# Binder design against a periplasmic protein-like protein: edits at a greasy, charged strand surface

The target is a periplasmic protein-like protein from Gammaproteobacteria, and the sequence used may be only one domain of it. The site poses a mixed chemical problem. Its strands present hydrophobic side chains (V26, V66, L68, L94, V100) close to basic ones (K24, K38, R64), while nearby loops add R118 and the acids E41 and D42. A binder has to cover the greasy patches without burying charges that have no partner.

Target sequence: MLRAALLCATALCTPLALAQVEVKPVQHAKVGAVLAVKISEDIAPGDYDRLFKGLLANPGKYARKVALLDSIGGSAAESIRMGRLLREAGFETLVPTNSVCQGSCVYLLAAGKRKTVRGYVGLHRPYYPAGDSAQSSGGYDARRYLREMNVPVELADTMQGIDPRSMRVLSPAELQRYGLSAATAQVSPRATASANDQRPDSPATGLQFYRR

The starting binder is a 73-residue minibinder that meets this surface with two helices and a strand. F5, L9, L12, L13, F16 and F17 supply hydrophobic contacts from the N-terminal loop and helix 1. Helix 2 adds R25, which pairs with the target's D42, and K30, which pairs with its D70.

Starting binder sequence: MDDDFDDNLDSLLYSFFGLDQSSRRSRQIKRAAKRSAELQAQGYTVIIIPFGYDDDGFSAEVVVYDEDGNPIL

Predicted structure:
């Protein structure tokens, strides 16, 4: 009975809110040391400091540095500051399989010296009660930031034109057009094995969405 | 080139950080994004409209449009 209580105590200490920025060294069998950063959930004030401290706590030589992005966005100003830090530190950016990079997360993706999208990128105008989107000054101009990152500034205009209550997922062609992917994460040529069936049958499995 | 590294990178690092610590809202958005991408690959125009307030009531809807811009749900 006493030992079962110890197991329960260890399970209770899962601070989900604290896991938004994680920095860990990872050993890869062929490449060697990799510095991995995971940025997830909301991007909030203080996340820059967590990233900075995480990098300071993990000094040394790394064969590659990779920021994994699985975020629903948040503060554009914080994302831009974090993006500049990632670029300066020489990070690549990756949206992993089954992950999403939404809204201001796109500013982190843009910061990678190499960008890989295996998940989804969603655009909308950043939504904040404060004037972070339209009245921000002092270098938080999204167009200036994207120019610094060698990403077409048209992306900022496209994001601004999408209702903040909605989201548009970028196609592989749009990812390349906006400079957000060096490689296309496409379905393999197995689509040919599907006999080129273009019927709505595949969407029919999602009939729960038709009643909207 | 290190293509083998790139092919295994997300699965390796994903498992190192844990499998699924996403909030309910994030999981709903991921499901909607996946469905949107599948429909886009079939030629539909897709927009996602989140609906709800808190964690219990939040949901994301997928609205499907034809090539003329008419909803077909």
């Amino acid at each position: 009975m006493l030992r079962a209580a110890l197991l329960c105590a260890t399970a209770l200490c899962t601070p989900l809110a604290l896991a938004q920025v994680e920095v860990k060294p990872v050993q890869h069998a062929k490449v060697g040391a990799v510095l991995a950063v995971k940025i997830s959930e909301d991007i909030a004030p203080g996340d820059y400091d967590r990233l900075f401290k995480g990098l300071l706590a993990n000094p040394g030589k790394y064969a590659r540095k990779v920021a994994l992005l699985d975020s629903i966005g948040g503060s554009a100003a914080e994302s831009i500051r974090m993006g500049r830090l990632l670029r300066e530190a020489g990070f690549e950016t990756l949206v992993p399989t089954n992950s999403v990079c939404q809204g201001s997360c796109v500013y982190l993706l843009a910061a990678g010296k190499r960008k890989t999208v295996r998940g989804y990128v969603g655009l909308h105008r950043p939504y904040y009660p404060a004037g972070d989107s339209a009245q921000s000054s002092g270098g938080y101009d999204a167009r200036r930031y994207l120019r610094e990152m060698n990403v077409p500034v048209e992306l900022a205009d496209t994001m601004q034109g999408i209702d903040p209550r909605s989201m548009r997922v970028l196609s592989p062609a749009e990812l390349q057009r906006y400079g957000l992917s060096a490689a296309t994460a496409q379905v393999s040529p197995r689509a040919t094995a599907s006999a080129n069936d273009q019927r709505p049958d595949s969407p029919a499995t999602g009939l729960q969405f038709y009643r909207r | 080139m290190d293509d083998d590294f790139d092919d295994n990178l997300d699965s390796l690092l994903y498992s190192f950080f844990g499998l699924d610590q996403s909030s309910r809202r994030s999981r709903q958005i991921k499901r909607a994004a996946k469905r949107s991408a599948e429909l886009q690959a079939q030629g539909y125009t897709v927009i996602i409209i989140p609906f709800g307030y808190d964690d219990d009531g939040f949901s994301a809807e997928v609205v499907v449009y034809d090539e003329d811009g008419n909803p077909i749900l």

All structures and binding outcomes here are computed, not measured; they are plausible, but remain predictions. Each trial was made on the template, meaning the best design so far, and its edits entered the template only if the result was a better predicted binder.

## Trial 1: D7N and Y14F

Together, these edits gave a predicted binder level with the template, which stayed as it was. Both positions are in helix 1. D7 had only a loose approach to the target's R118, and N7 had much the same. Y14 had no steady target contact, and neither did F14. Asparagine removes a negative charge, but there was probably little to lose where the original contact was so weak.

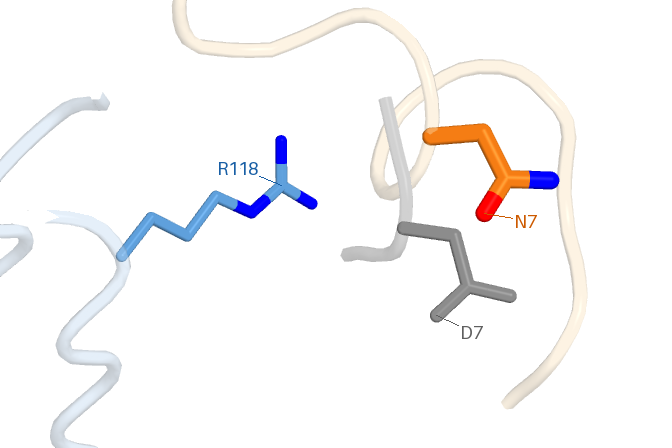
The D7N edit near target residue R118, with the old side chain in gray, the new one in orange and the target in blue. Dashes in these pictures mark polar contacts in a single prediction; the discussion ignores those that don't recur across predictions.

## Trial 2: L73I

This edit made the design neither a better nor a poorer predicted binder. L73, the last residue, lay loosely near the target's R212, and I73 had no steady contact. The pose also shifted, and L9 lost V66, D10 lost its salt bridge with R118, and I47 lost R168. The contacts do not explain why these losses left the prediction level.

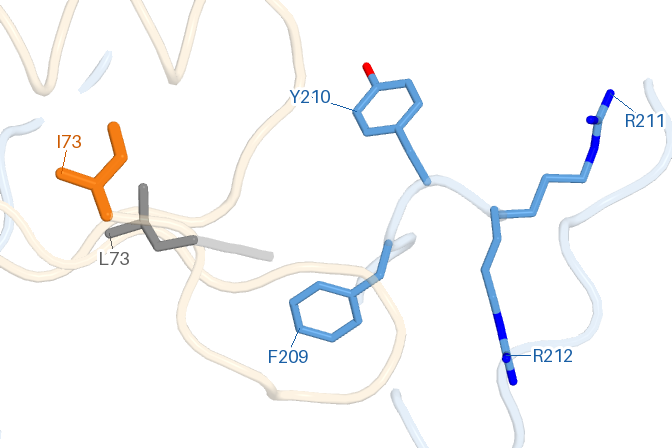
The L73I edit near target residues F209, Y210, R211 and R212.

## Trial 3: D2Y

The tyrosine variant was predicted to bind about as well as the template, so D2 was kept. D2, in the N-terminal loop, had been loosely near the target's R64; Y2 found no steady partner. In the shifted pose, L9 no longer touched V66 and D10 lost its hydrogen bond to T97. An aromatic ring probably offers little when it has no surface to rest on.

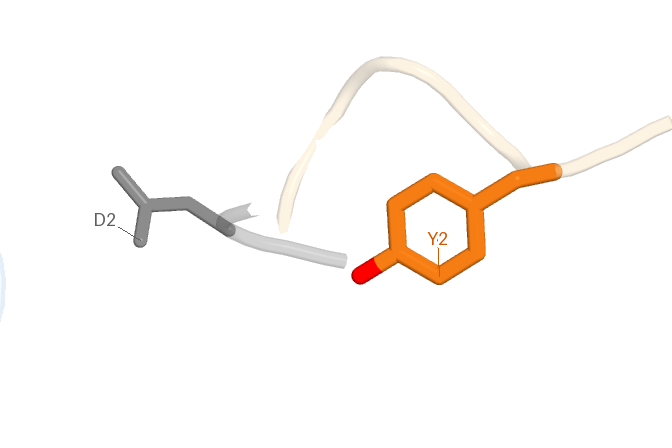
The D2Y edit, with the old binder laid onto the new pose and no target residue close enough to be drawn.

## Trial 4: I29F

Predicted binding was essentially unchanged, and I29 remained in the template. This helix 2 residue had sat against the target's I72, V100 and M167. F29 kept I72 and touched Q102, but gave up V100 and M167. Elsewhere, F16 gained a backbone hydrogen bond to K24 while I47 lost R168. The larger ring seems to have exchanged hydrophobic neighbors rather than added to them.

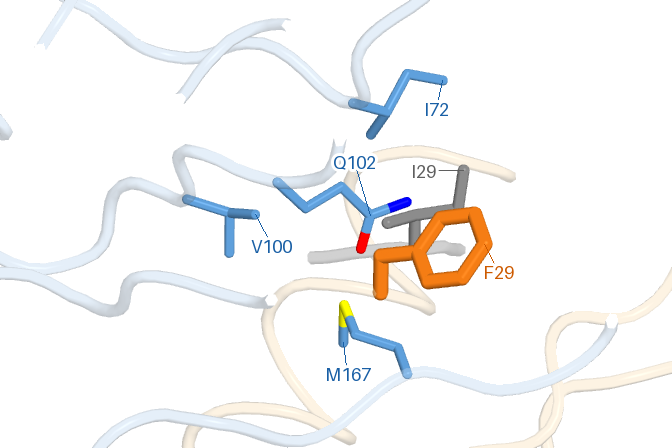
The I29F edit near target residues I72, V100, Q102 and M167.

## Trial 5: D6E and A60S

The pair was on par with the template as a predicted binder and was not carried forward. In the N-terminal loop, D6 had formed a salt bridge with the target's R114; E6 formed one with R64 instead. A60, in strand 2, had been loosely near F209, and S60 had no steady contact. Y14 gained contact with L68 and a hydrogen bond to D70, but salt bridges from D4 to K30 and from D10 to R118 were lost, as was L9's contact with L94. The keeping of negative charge at position 6 may explain why a basic partner was still found.

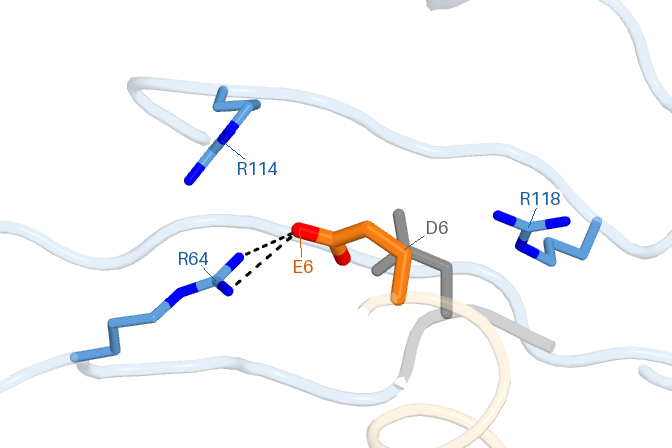
The D6E edit near target residues R64, R114 and R118.

## Trial 6: D4A

Removing this acid left the design a comparable predicted binder, and the template kept D4. D4, in the N-terminal loop, had formed a salt bridge with the target's K30. Alanine has no charge to replace it, and A4 made no steady contact. F16 meanwhile gained a backbone hydrogen bond to K24 but lost its side-chain contact there. The D4 salt bridge was apparently not essential to the prediction.

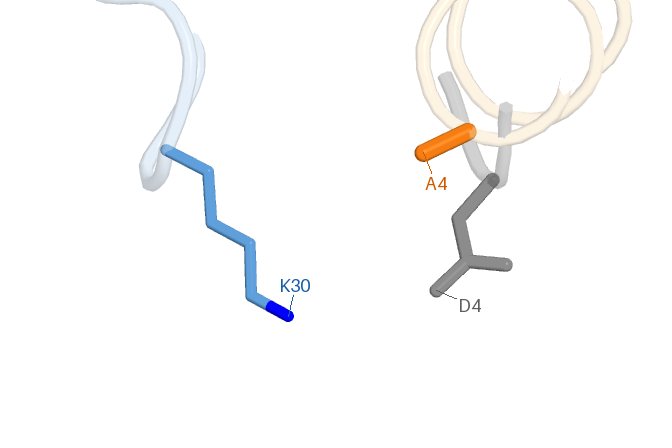
The D4A edit near target residue K30.

## Trial 7: F16L and L73Q

This double edit matched the template in predicted binding, so neither change was adopted. F16, in helix 1, had lain against the target's K24 and V26. L16 kept both contacts and added a backbone hydrogen bond to K24. At the C-terminus, Q73 lost the loose approach to R212. Leucine is smaller than phenylalanine but still hydrophobic, which probably suited the same patch.

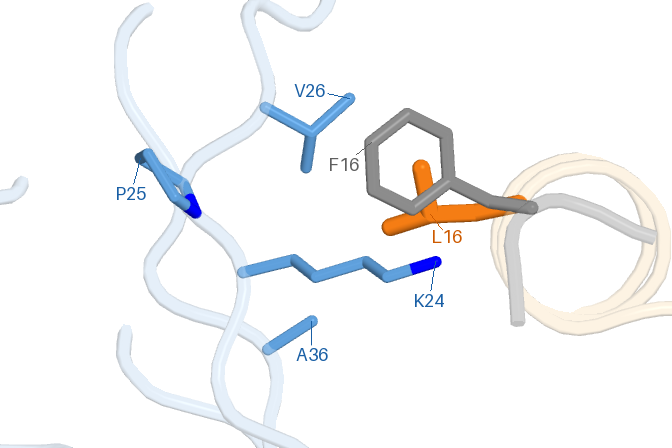
The F16L edit near target residues K24, P25, V26 and A36.

## Trial 8: R25K and A33L

The two helix 2 edits together produced no clear change in predicted binding, and the template stood. R25 had paired with the target's D42 and touched I72; K25 kept only I72. A33 had touched Y120, whereas L33 reached V100 and V169. A37 gained V169 and Q40 gained S171, but F5 lost H28, L9 lost V66 and F16 lost K24. The bulkier leucine probably reached more hydrophobic surface, with those gains set against losses elsewhere.

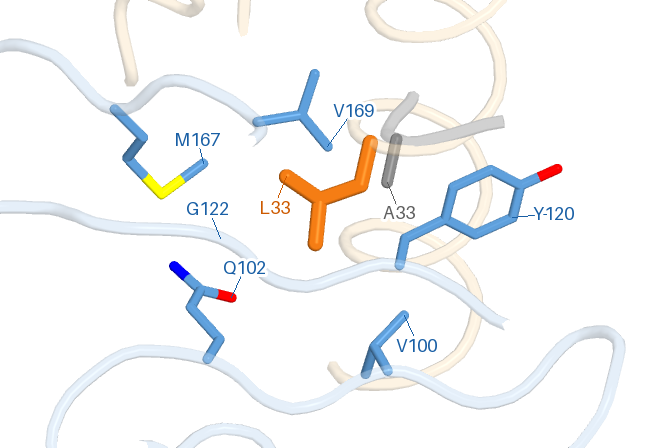
The A33L edit near target residues V100, Q102, Y120, G122, M167 and V169.

## Trial 9: F16Y

The tyrosine variant was neither better nor poorer as a predicted binder, and F16 stayed. Y16 kept the contact with the target's V26 and gained a backbone hydrogen bond to K24, but its side chain no longer rested against K24. The shifted pose also brought D6 close to E92, placing like charges together. Tyrosine's added hydroxyl found no listed partner, so its polarity probably brought little benefit here.

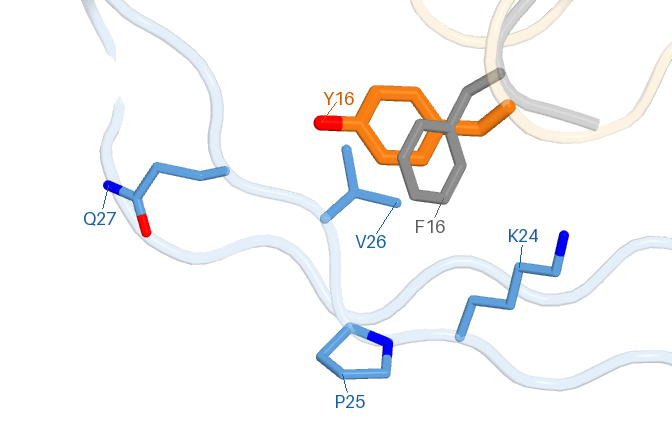
The F16Y edit near target residues K24, P25, V26 and Q27.

## Trial 10: D10E and F16L

With these two helix 1 edits, the design became a better predicted binder, and both entered the template. D10 had hydrogen-bonded to the target's T97 and paired with R118. E10 kept both interactions, added a hydrogen bond to the backbone of T97 and touched P96. L16 again kept K24 and V26 and gained a backbone hydrogen bond to K24. These came despite the loss of D4's salt bridge with K30, F5's contact with H28 and L9's contact with V66.

Glutamate has the same charge as aspartate on a longer side chain, which may have helped it engage this loop more fully. D10E was not tried alone, however, so the gain belongs to the pair.

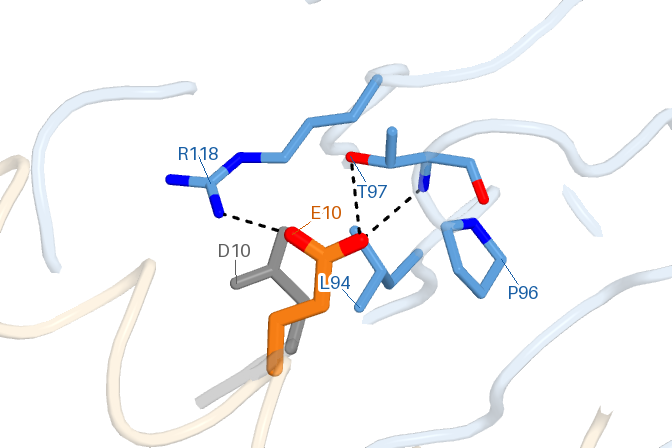
The D10E edit near target residues L94, P96, T97 and R118.

## Trial 11: D7P and E67K

Tested on the updated template, this pair gave a similar predicted binder and was left out. In the new template, D7 formed a salt bridge with the target's R118; P7 had no steady contact. E67, in a loop, touched nothing on the target, and K67 did no better. Y14 gained a hydrogen bond to S99, while R25 lost its salt bridge with D42. E10 still paired with R118, which may have softened the loss of D7's charge.

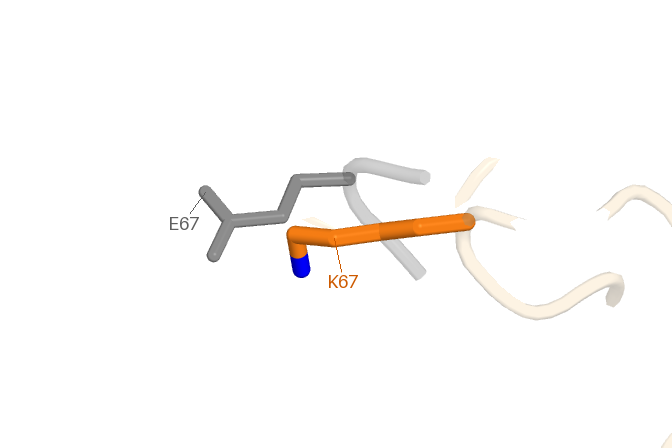
The E67K edit, with no target residue close enough to be drawn.

## Trial 12: I29F

On the updated template, this edit again left predicted binding about where it was, and I29 was retained. I29 now touched the target's I72, V100, Q102 and M167. F29 kept all but V100. Farther away, E10 lost P96 and P50 lost R165. As a hydrophobic residue, phenylalanine was probably tolerated, but its extra size brought no new contact.

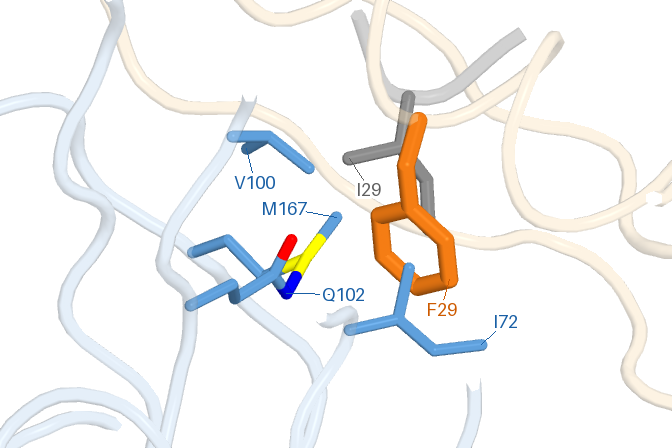
The I29F edit near target residues I72, V100, Q102 and M167.

## Trial 13: L9F and I48T

The combination was not distinguishable from the template as a predicted binder, and neither edit was kept. L9, in helix 1, had touched the target's H28; F9 touched H28, V31 and V34. In strand 1, I48 had paired backbone to backbone with M167 and covered its side chain, but T48 was only loosely near S166 and M167. I49 took up backbone pairing with M167, and F51 did so with R165. L16 lost K24, I47 lost R168 and P50 lost R165. The larger hydrophobic group at position 9 probably covered more surface, but the strand changed at the same time.

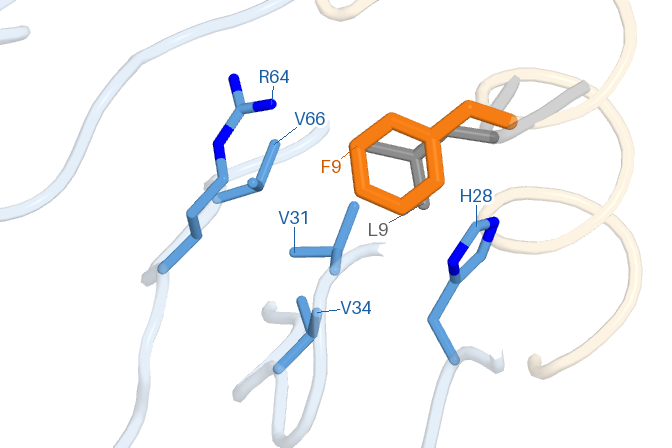
The L9F edit near target residues H28, V31, V34, R64 and V66.

## Trial 14: D7P

Tried alone, proline gave a predicted binder equivalent to the template, which kept D7. The salt bridge between D7 and the target's R118 disappeared, since proline carries no charge, and P7 gained no steady contact. The pose shifted, but no other contact changes stood out. E10 still engaged R118, so D7 may be partly redundant there.

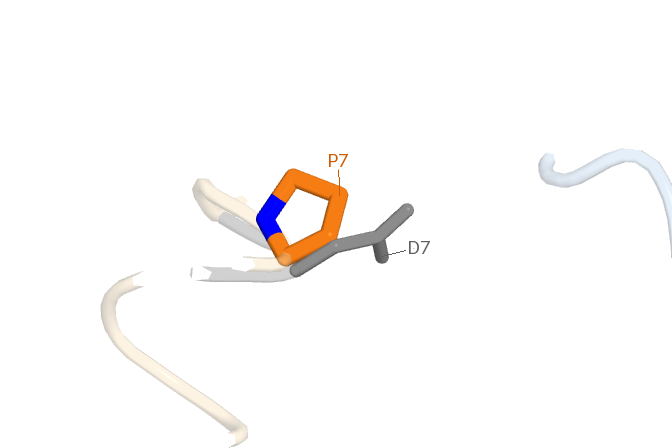
The D7P edit, with the old binder laid onto the new pose and no target residue close enough to be drawn.

## Trial 15: D56G

This single edit gave a better predicted binder, and G56 entered the template. Position 56, in strand 2, touched no target residue before or after. The listed changes elsewhere were losses: I29 no longer touched the target's Q102 or M167, and S36 no longer touched V169. The contacts therefore do not explain the gain. D56 follows two other aspartates, so removing one negative charge may have eased repulsion within the binder, but that is only a possibility.

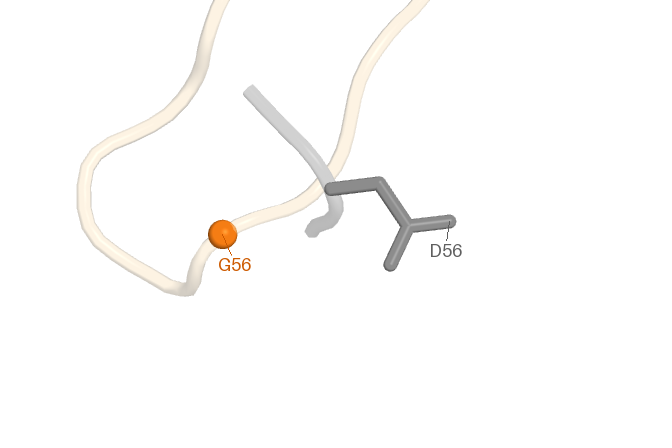
The D56G edit, with no target residue close enough to be drawn.

## Trial 16: D7E

The longer acid brought no meaningful change in predicted binding, and D7 remained. D7 had a salt bridge with the target's R118, but E7 was only loosely near it. D6 gained a salt bridge with R114 in the shifted pose. Charge was conserved, so the different side-chain length may have disturbed the pairing at position 7.

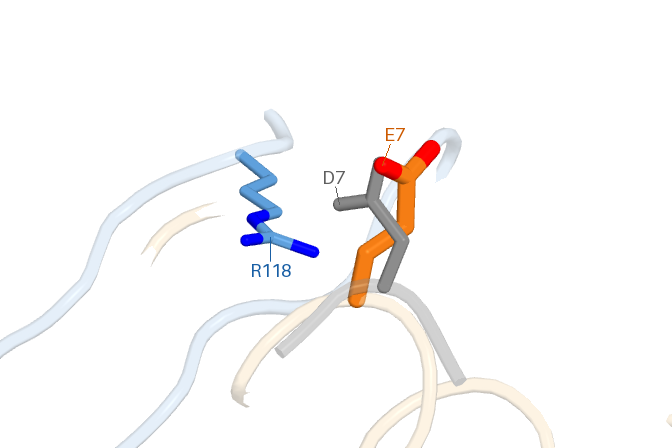
The D7E edit near target residue R118.

## Trial 17: L9M and A33M

The two methionines left the design an equally good predicted binder, and neither was carried forward. M9 kept the target's H28 and added V31 and V34. In helix 2, A33 had touched only Y120, while M33 also reached V100, Q102, V121 and V169. P50 gained M167, but I29 lost V100. Methionine's long, hydrophobic side chain probably accounts for the wider reach, yet more contact did not bring stronger predicted binding.

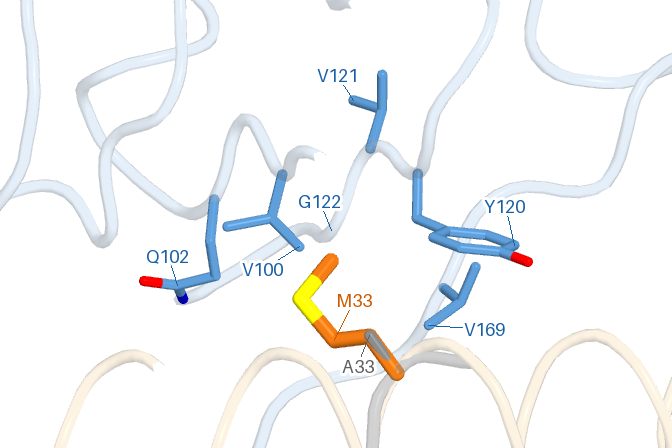
The A33M edit, with the old binder laid onto the new pose, near target residues V100, Q102, Y120, V121, G122 and V169.

## The final design

The best design was the one from trial 15. It carried D10E, F16L and D56G, and was a better predicted binder than the starting design, with a confidently modelled interface.

Final binder sequence: MDDDFDDNLESLLYSLFGLDQSSRRSRQIKRAAKRSAELQAQGYTVIIIPFGYDDGGFSAEVVVYDEDGNPIL

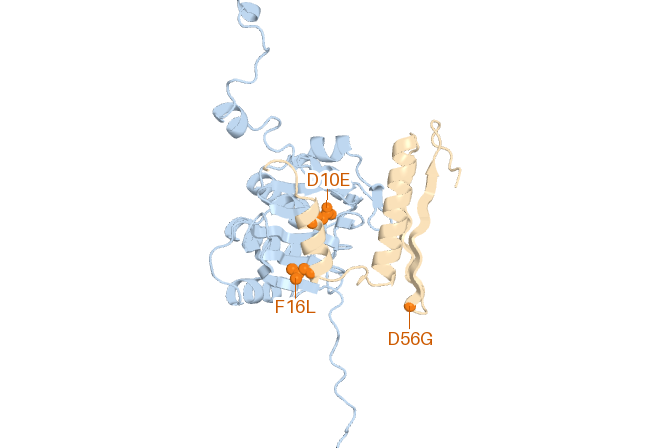
The whole final complex, with the target in pale blue, the binder in pale orange and the side chains that differ from the start as orange spheres.

## What this target wants from a binder

The predictions favor a hydrophobic face on helix 1. F5, L12, L13, L16 and F17 covered the target's valines and leucines in the final model. At position 16, leucine, phenylalanine and tyrosine all touched V26. Leucine was in the better design, but only alongside D10E; with L73Q it brought no change.

Near T97 and R118, the predictions favor an acid at position 10. Glutamate made the fuller set of contacts, though its separate effect is unknown. D7 also paired with R118, but asparagine, proline and glutamate there all left predicted binding about level, so that position looks forgiving.

On helix 2, K30 suits the acidic D70 and R25 suits D42. R25K lost the latter salt bridge without a clear penalty, although A33L was changed with it. Position 29 accepted either isoleucine or phenylalanine. Larger hydrophobic residues at positions 9 and 33 widened contact without a predicted gain, always in combination with another edit.

The main things to avoid are acids facing E92, and added bulk valued only for its contact count. Residues away from the interface also deserve attention: D56G was favored without touching the target, for reasons the model does not show.